Target, protein yippee-like from Bilateria: DYSWDYGRAPPCLMTRSKTFQAYLPSCHRTYSCIHCRAHLANHDELISKSFQGSQGRAYLFNSVVNVGCGPAEERVLLTGLHAVADIYCENCKTTLGWKYEHAFESSQKYKEGKYIIELAHMIKDNGWD

Starting minibinder, 63 residues: GKEERKEAIERTLKMMMEIVKMLMKEQQRLKENGESEDSERLKAVFDILINLDLISMSLRKLQ

Predicted starting complex, target first:
Amino acid sequence: DYSWDYGRAPPCLMTRSKTFQAYLPSCHRTYSCIHCRAHLANHDELISKSFQGSQGRAYLFNSVVNVGCGPAEERVLLTGLHAVADIYCENCKTTLGWKYEHAFESSQKYKEGKYIIELAHMIKDNGWD
Amino acid sequence: GKEERKEAIERTLKMMMEIVKMLMKEQQRLKENGESEDSERLKAVFDILINLDLISMSLRKLQ
Repeated sequence: DYSWDYGRAPPCLMTRSKTFQAYLPSCHRTYSCIHCRAHLANHDELISKSFQGSQGRAYLFNSVVNVGCGPAEERVLLTGLHAVADIYCENCKTTLGWKYEHAFESSQKYKEGKYIIELAHMIKDNGWD
Repeated sequence: GKEERKEAIERTLKMMMEIVKMLMKEQQRLKENGESEDSERLKAVFDILINLDLISMSLRKLQ
């Protein structure tokens, strides 16, 4: 069941698609998938938009909806070993960015569970002027 | 060539690792000094560290 009040994407261990998509409240500023318009994130969950990704700007979100995860892979980032997973729109399967699944350095655990979505894959949908 | 590019990228990543070490030490120091999660300094360090992760992943794709 994808109700709008469940705004948290599941861990990459499973995709639970009960009703095909979750909806965010229409009064919230919403980012949606540029291809299929599935809701992806509430602007209130935006942690930072100061990032540069491979396709231009990227945003960091505390939580997302309608987002699936690929397999987590260990990567040695400059800040230490992490497990990261590619993320994609659950509705249309377009690639969105990636998720910090695990940080092996204790000082870096603040990143766990956060989602990087490239702006090129999103549009501003509901609640914007 | 290809080997020169790979070597230059590796040197760049090494230099970035030194910057990361400094920032991770600063992050720890600020937390130990009681800076709130909302402090401008902690937020700046947070943003820089994540950006360095993003840049390093992009640089590795160029190798």

The target site combined strands bearing Phe51, Leu60, Trp98, Tyr100 and Ile116, a loop running from Leu77 to Thr79, and a helical stretch including Gln108, Tyr110 and Lys111. The binder met it with two helices, and helix 2 supplied most of the contacts.

All structures and effects on binding were computed rather than measured, with each outcome reflecting how a structure prediction model judged the interface. Every candidate carried replacements in the binder and was compared with the best design so far, called the reference, from which it was made.

## Candidate 1: Val20

The first replacement was valine 20 to asparagine, in helix 1, where the valine rested against target Leu78 and Thr79. It was predicted to destabilize the complex and was dropped. No reliable pose emerged, but a polar amide may have been a poor substitute for a nonpolar group beside the target's leucine.

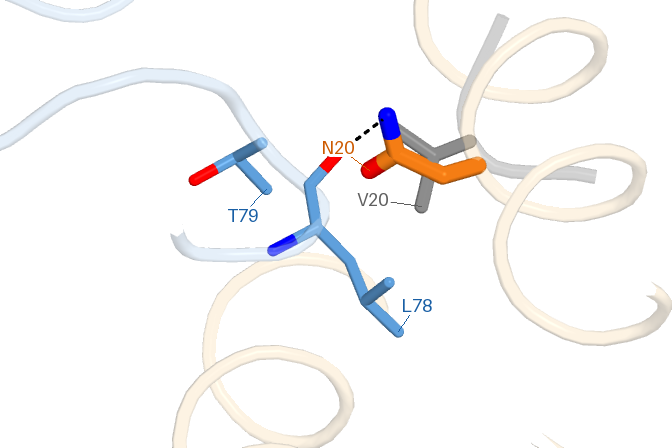
Valine 20 to asparagine near target Leu78 and Thr79, with the old side chain gray, the new one orange and target residues blue. Dashes in these pictures mark polar contacts in a single prediction; some don't hold up in repeat predictions, and the text doesn't count them.

## Candidate 2: Met16 and Val20

Methionine 16 to isoleucine was combined with valine 20 to phenylalanine. Both original residues touched target Leu78, and the valine also met Thr79. The pair was predicted to be very harmful and was discarded. The binder could not be placed with confidence, and this candidate alone could not show which replacement was responsible.

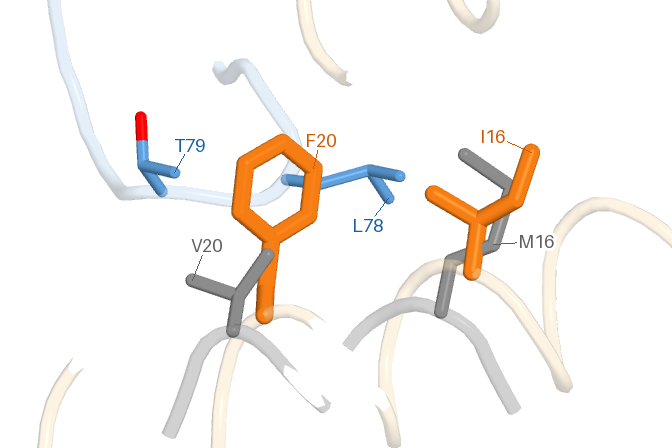
Methionine 16 to isoleucine and valine 20 to phenylalanine, with target Leu78 and Thr79.

## Candidate 3: Leu49 and Leu54

In helix 2, leucine 49 to arginine accompanied leucine 54 to isoleucine. Leu49 had lain against target Thr79, and Leu54 against target Phe51 and Trp98. Together they were predicted to destabilize the complex greatly, so neither stayed. With no dependable pose, the cause was unclear: burying a charge or adding a branch near the backbone could each have disturbed the packing.

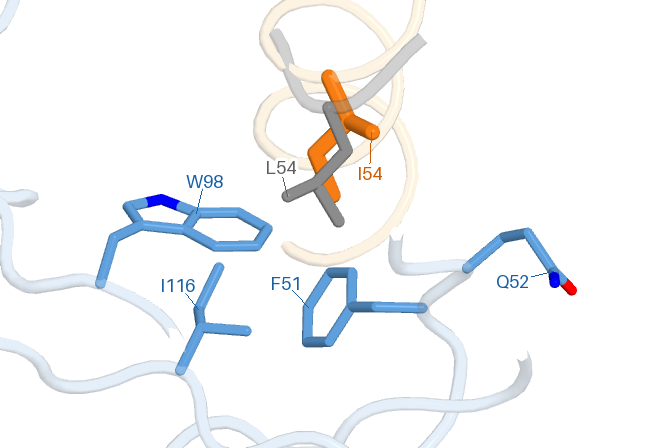
Leucine 54 to isoleucine, with target Phe51, Gln52, Trp98 and Ile116.

## Candidate 4: Gln27

Glutamine 27 to phenylalanine changed a helix 1 residue that hydrogen-bonded to target Gln108 and Tyr110 and leaned on the latter. The replacement was predicted to be harmless but no improvement, and the reference stood. The ring kept contact with Tyr110 without either hydrogen bond, suggesting that those bonds were dispensable.

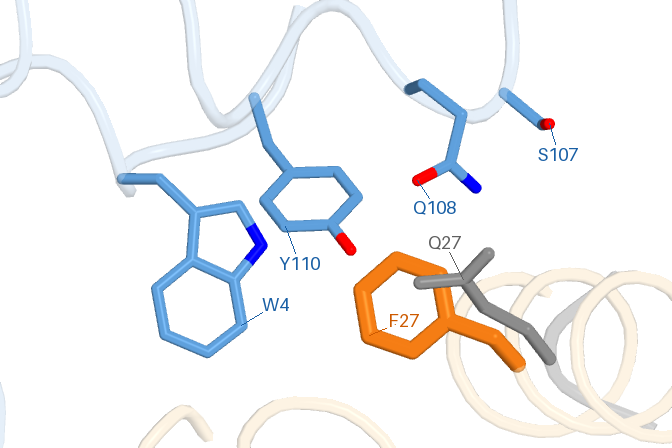
Glutamine 27 to phenylalanine, with target Trp4, Ser107, Gln108 and Tyr110.

## Candidate 5: Met57

Next came methionine 57 to leucine, at a helix 2 position touching target Leu77 and Trp98. Predicted stability hardly changed, and methionine was retained. Leucine reached the same partners, so either hydrophobic side chain seemed able to cover this patch.

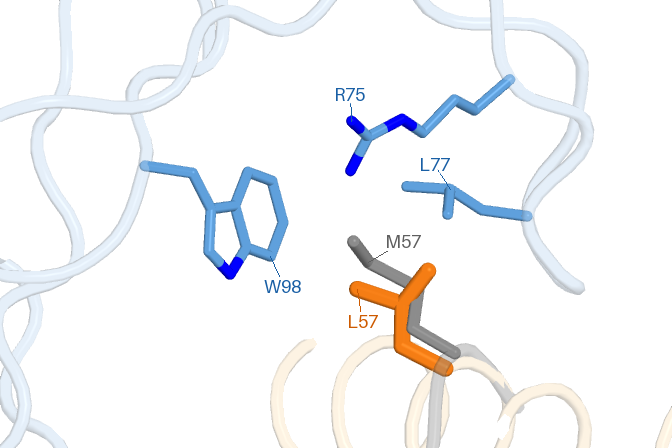
Methionine 57 to leucine, with target Arg75, Leu77 and Trp98.

## Candidate 6: Val20

Valine 20 to phenylalanine was now tried alone, where valine contacted target Leu78 and Thr79. It was predicted to be neutral and was not adopted. The ring kept only Thr79, while binder Met24 lost its packing and Gln27 its bond to target Gln108. This tolerance implied that the harm in candidate 2 came from isoleucine 16 or from the combination.

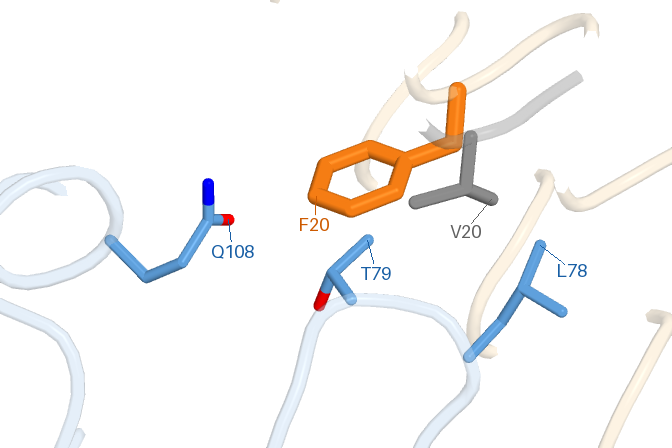
Valine 20 to phenylalanine, with target Leu78, Thr79 and Gln108.

## Candidate 7: Phe46

Phenylalanine 46 to isoleucine replaced a helix 2 ring that sat against target Ile47, Leu60 and Tyr110. The complex was predicted to be about as stable as before, leaving the reference unchanged. Isoleucine touched only Tyr110, which binder Ile50 now also reached, and several hydrogen bonds rearranged. The ring's wider contacts were apparently not essential.

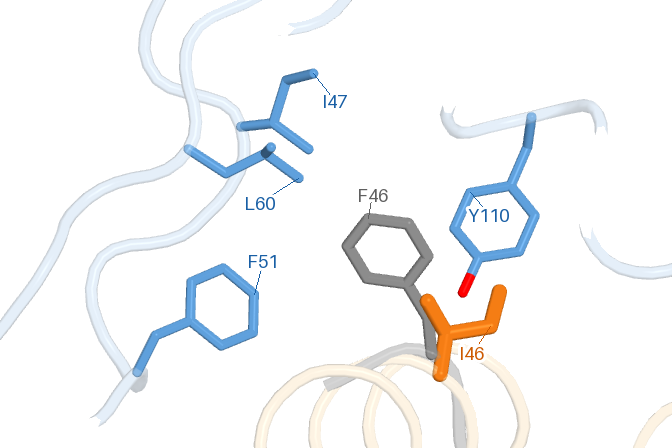
Phenylalanine 46 to isoleucine, with target Ile47, Phe51, Leu60 and Tyr110.

## Candidate 8: Phe46

Phenylalanine 46 to arginine replaced the same ring beside target Ile47, Leu60 and Tyr110. This was predicted to stabilize the complex greatly, and it became the reference. Arg46 lay against Tyr110 and hydrogen-bonded to it through its own backbone. Binder Gln27 traded its earlier bonds for one to the backbone of target Ser107. Arginine's long stem and charged tip may have suited a partly exposed position, though the contacts did not explain so large a gain.

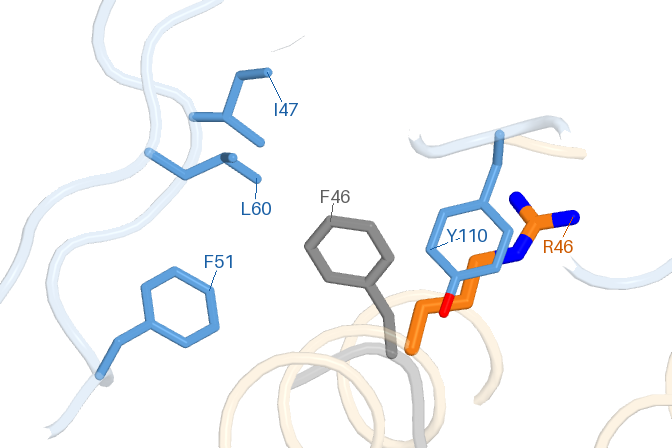
Phenylalanine 46 to arginine, with target Ile47, Phe51, Leu60 and Tyr110.

## Candidate 9: Asp53

Aspartate 53 to threonine altered the middle of helix 2. The aspartate touched target Leu77, hydrogen-bonded to Thr79 and Tyr100, and formed a salt bridge with Lys111. The replacement was predicted to be severely harmful and was rejected. No trustworthy pose resulted, but a shorter, uncharged side chain probably could not sustain that polar network.

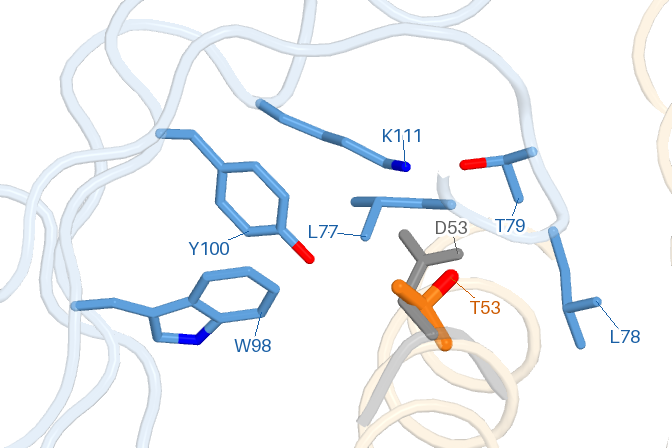
Aspartate 53 to threonine, laid onto the earlier pose, with target Thr79, Tyr100 and Lys111.

## Candidate 10: Leu54

Leucine 54 to valine shortened a side chain that met target Phe51 and Trp98. It was predicted to be harmless, without enough benefit to be kept. Valine held on to Trp98 and touched target Gln52 and Ile116, so the shifted packing may have offset the loss of Phe51.

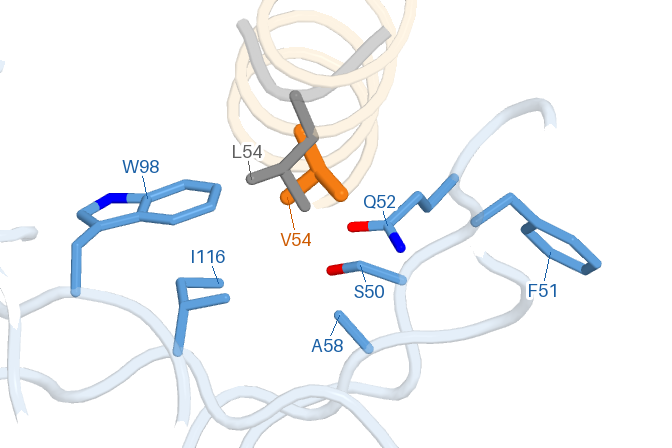
Leucine 54 to valine, with target Phe51, Gln52, Trp98 and Ile116.

## Candidate 11: Met24 and Ile50

This candidate joined methionine 24 to threonine with isoleucine 50 to phenylalanine. Met24 in helix 1 only grazed the target, whereas Ile50 in helix 2 sat against target Phe51, Tyr110 and Lys111. The pair was predicted to destabilize the complex and was set aside. Thr24 remained marginal, and Phe50 added target Leu60 and Tyr100, but Arg46 lost its backbone bond to Tyr110. The ring may have crowded the site, although neither replacement was isolated.

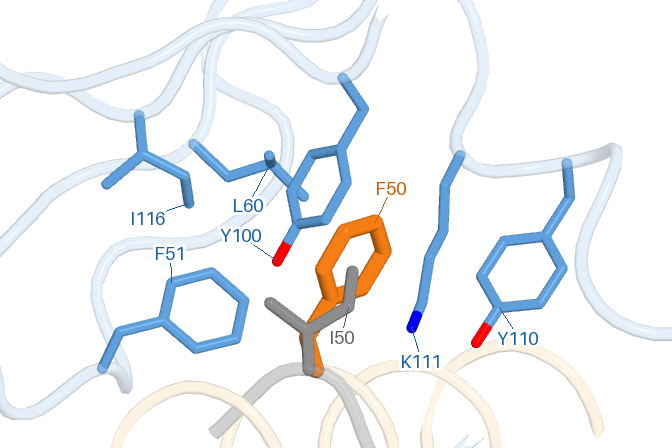
Isoleucine 50 to phenylalanine, with target Phe51, Leu60, Tyr100, Tyr110 and Lys111.

## Candidate 12: Met17

Methionine 17 to glutamine changed a helix 1 residue resting on target Leu78. The predicted effect was neutral, and the reference stayed. Glutamine preserved the contact and added a hydrogen bond to the Leu78 backbone, perhaps just repaying the cost of taking its amide out of water.

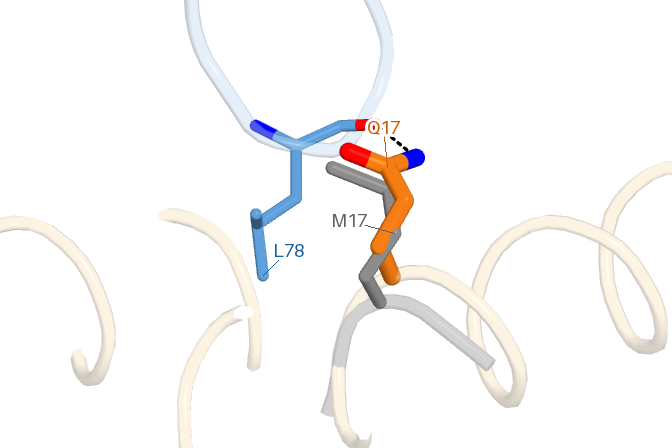
Methionine 17 to glutamine, with target Leu78.

## Candidate 13: Asp47 and Ile55

Aspartate 47 to leucine came with isoleucine 55 to glutamine, both in helix 2. Asp47 hydrogen-bonded to target Ser48 and touched Phe51, while Ile55 had no consistent partner. The combination was predicted to be helpful and became the reference. Leu47 rested on Ser48, Gln55 made no lasting contact, and binder Arg46 and Asn51 each lost a hydrogen bond. Removing a charge from the interface or making an exposed position polar could have helped, but the two effects were not separated.

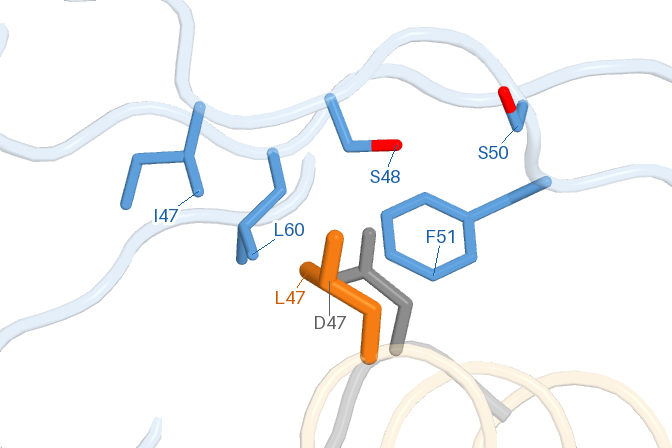
Aspartate 47 to leucine, with target Ile47, Ser48, Ser50, Phe51 and Leu60.

## Candidate 14: Met17 and Leu54

Methionine 17 to glutamine and leucine 54 to valine returned together. Met17 touched target Leu78, and Leu54 touched target Phe51, Trp98 and Ile116. The pair was predicted to stabilize the complex, and both were carried forward. Gln17 again bonded to the Leu78 backbone, Val54 kept Trp98 and Ile116, and binder Ser58 gained a bond to the backbone of target Ser54. Each replacement had been neutral on the previous reference, so small gains may have added up or depended on the intervening changes.

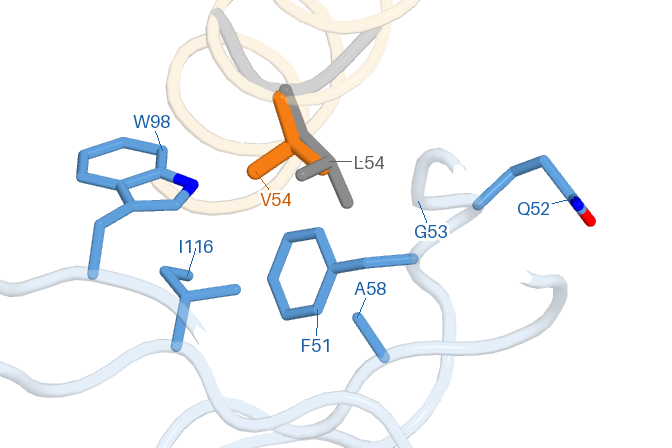
Leucine 54 to valine, with target Phe51, Gly53, Trp98 and Ile116.

## Candidate 15: Asn51

Asparagine 51 to alanine trimmed a helix 2 residue lying against target Phe51. The trim was predicted to be harmless, though it did not displace the reference. Alanine still touched Phe51, as binder Val54 now did, suggesting that the amide was not required.

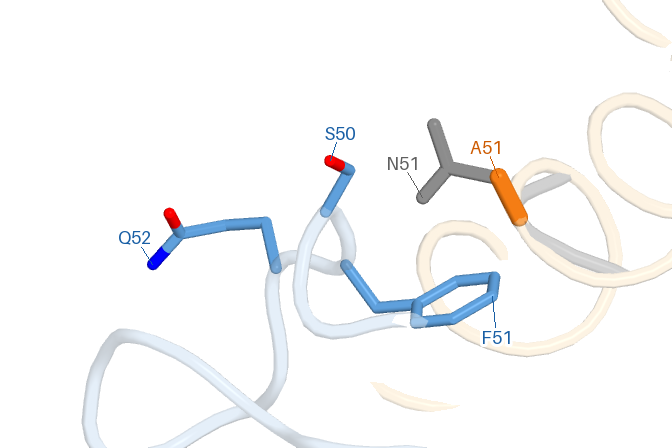
Asparagine 51 to alanine, with target Ser50, Phe51 and Gln52.

## Candidate 16: Met24 and Gln27

Methionine 24 to glutamine was paired with glutamine 27 to lysine. Both old residues only brushed the target around Ser107 and Gln108. The candidate was predicted to be harmful and was dropped. Gln24 bonded to the backbone of target Thr79, and Lys27 to that of Ser107, so the new contacts did not account for the decline.

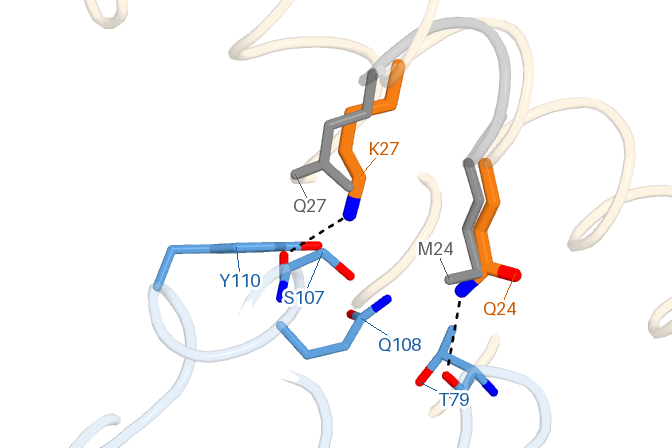
Methionine 24 to glutamine and glutamine 27 to lysine, with target Thr79, Ser107, Gln108 and Tyr110.

## Candidate 17: Asp53

Aspartate 53 to asparagine put an amide in place of the carboxylate that engaged target Thr79, Tyr100 and Lys111. It was predicted to destabilize the complex severely, and aspartate remained. The binder's placement was uncertain. Because asparagine is nearly the same size, this result and the earlier threonine pointed to a need for the carboxylate's charge and hydrogen-bond acceptors.

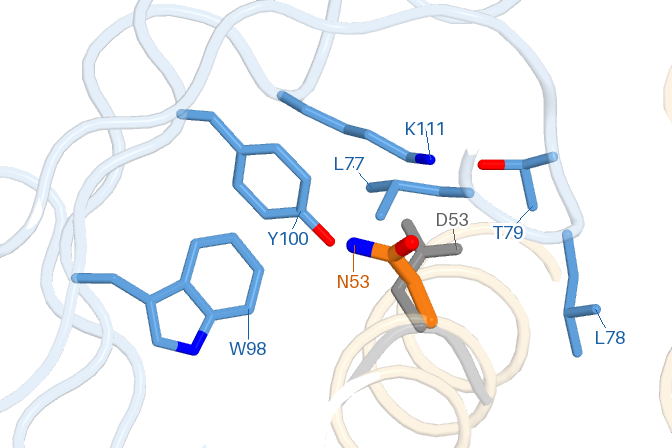
Aspartate 53 to asparagine, laid onto the earlier pose, with target Thr79, Tyr100 and Lys111.

## Candidate 18: Ile50

Isoleucine 50 to glutamate changed a residue nestled among target Phe51, Leu60, Tyr100, Tyr110 and Lys111. The replacement was predicted to be harmful and was not kept. Glutamate retained only Tyr110, to which it hydrogen-bonded, and binder Asp53 lost its hold on target Tyr100. A charge probably suited this largely aromatic pocket poorly and unsettled the neighboring network.

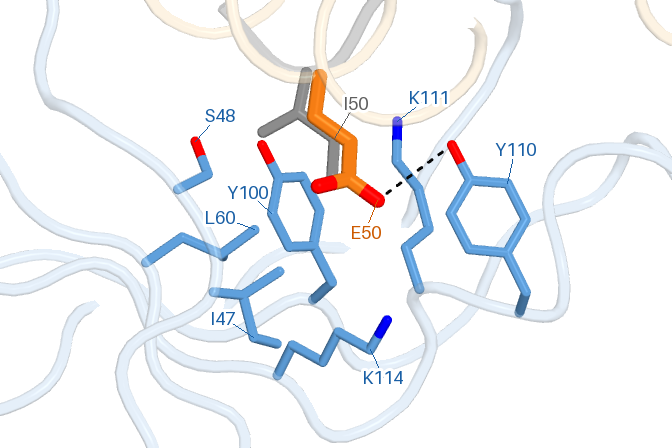
Isoleucine 50 to glutamate, with target Leu60, Tyr100, Tyr110 and Lys111.

## Candidate 19: Ser56

Serine 56 to glycine removed a helix 2 side chain that touched target Leu78. It was predicted to stabilize the complex and became the reference. Glycine scarcely reached Leu78, but binder Asp53 gained a bond to the backbone of target Thr79, and Gln55 met target Gln52. Glycine usually weakens a helix, yet here it may have let the helix settle closer to the target loop.

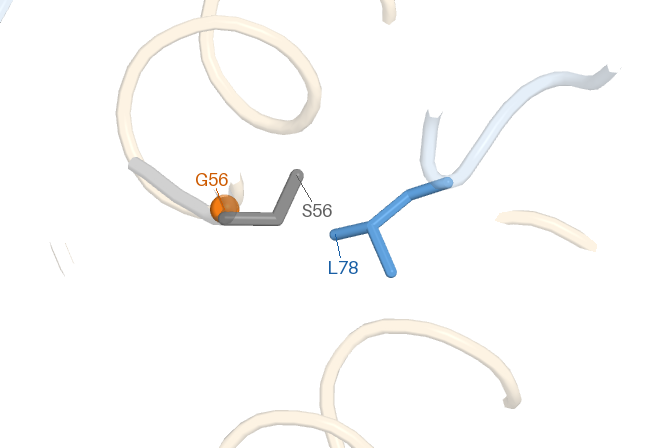
Serine 56 to glycine, with target Leu78.

## The resulting design

Candidate 19 was the best overall: GKEERKEAIERTLKMMQEIVKMLMKEQQRLKENGESEDSERLKAVRLILINLDVQGMSLRKLQ

It carried Gln17, Arg46, Leu47, Val54, Gln55 and Gly56. Its interface was modelled with confidence, and the complex was predicted to be far more stable than the starting one.

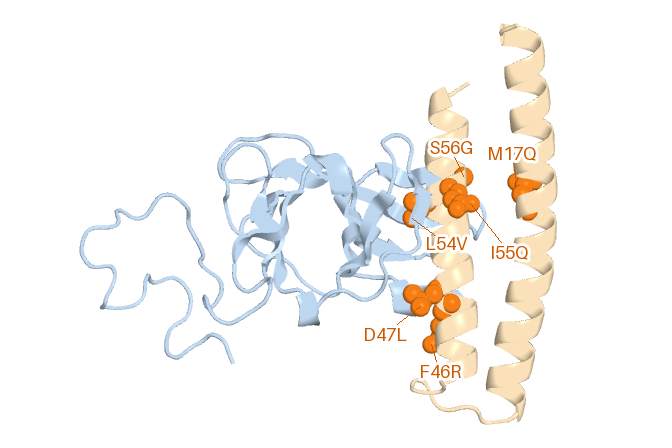
The final complex, with the target pale blue, the binder pale orange and side chains that differ from the start as orange spheres.

## What the predictions favored

The clearest preference was for aspartate at binder position 53, engaging target Thr79, Tyr100 and Lys111. Around it, the predictions favored moderately sized hydrophobic residues: Ile50 in the pocket by target Phe51, valine or leucine at 54, and methionine or leucine at 57 over target Trp98. Binder Met16, Val20 and Leu49 covered the target's Leu78 and Thr79, with glycine preferred to serine nearby at 56. Arginine at 46, beside target Tyr110, gave the largest predicted gain. Leu47 with Gln55, and Gln17 with Val54, were supported as improvements only in pairs.

The predictions argued against neutralizing position 53, charging position 50 or placing asparagine at 20. They also gave little reason to pursue hydrogen bonds for their own sake, since the amides at 27 and 51 were replaceable and new bonds from 24 and 27 accompanied a less favorable complex.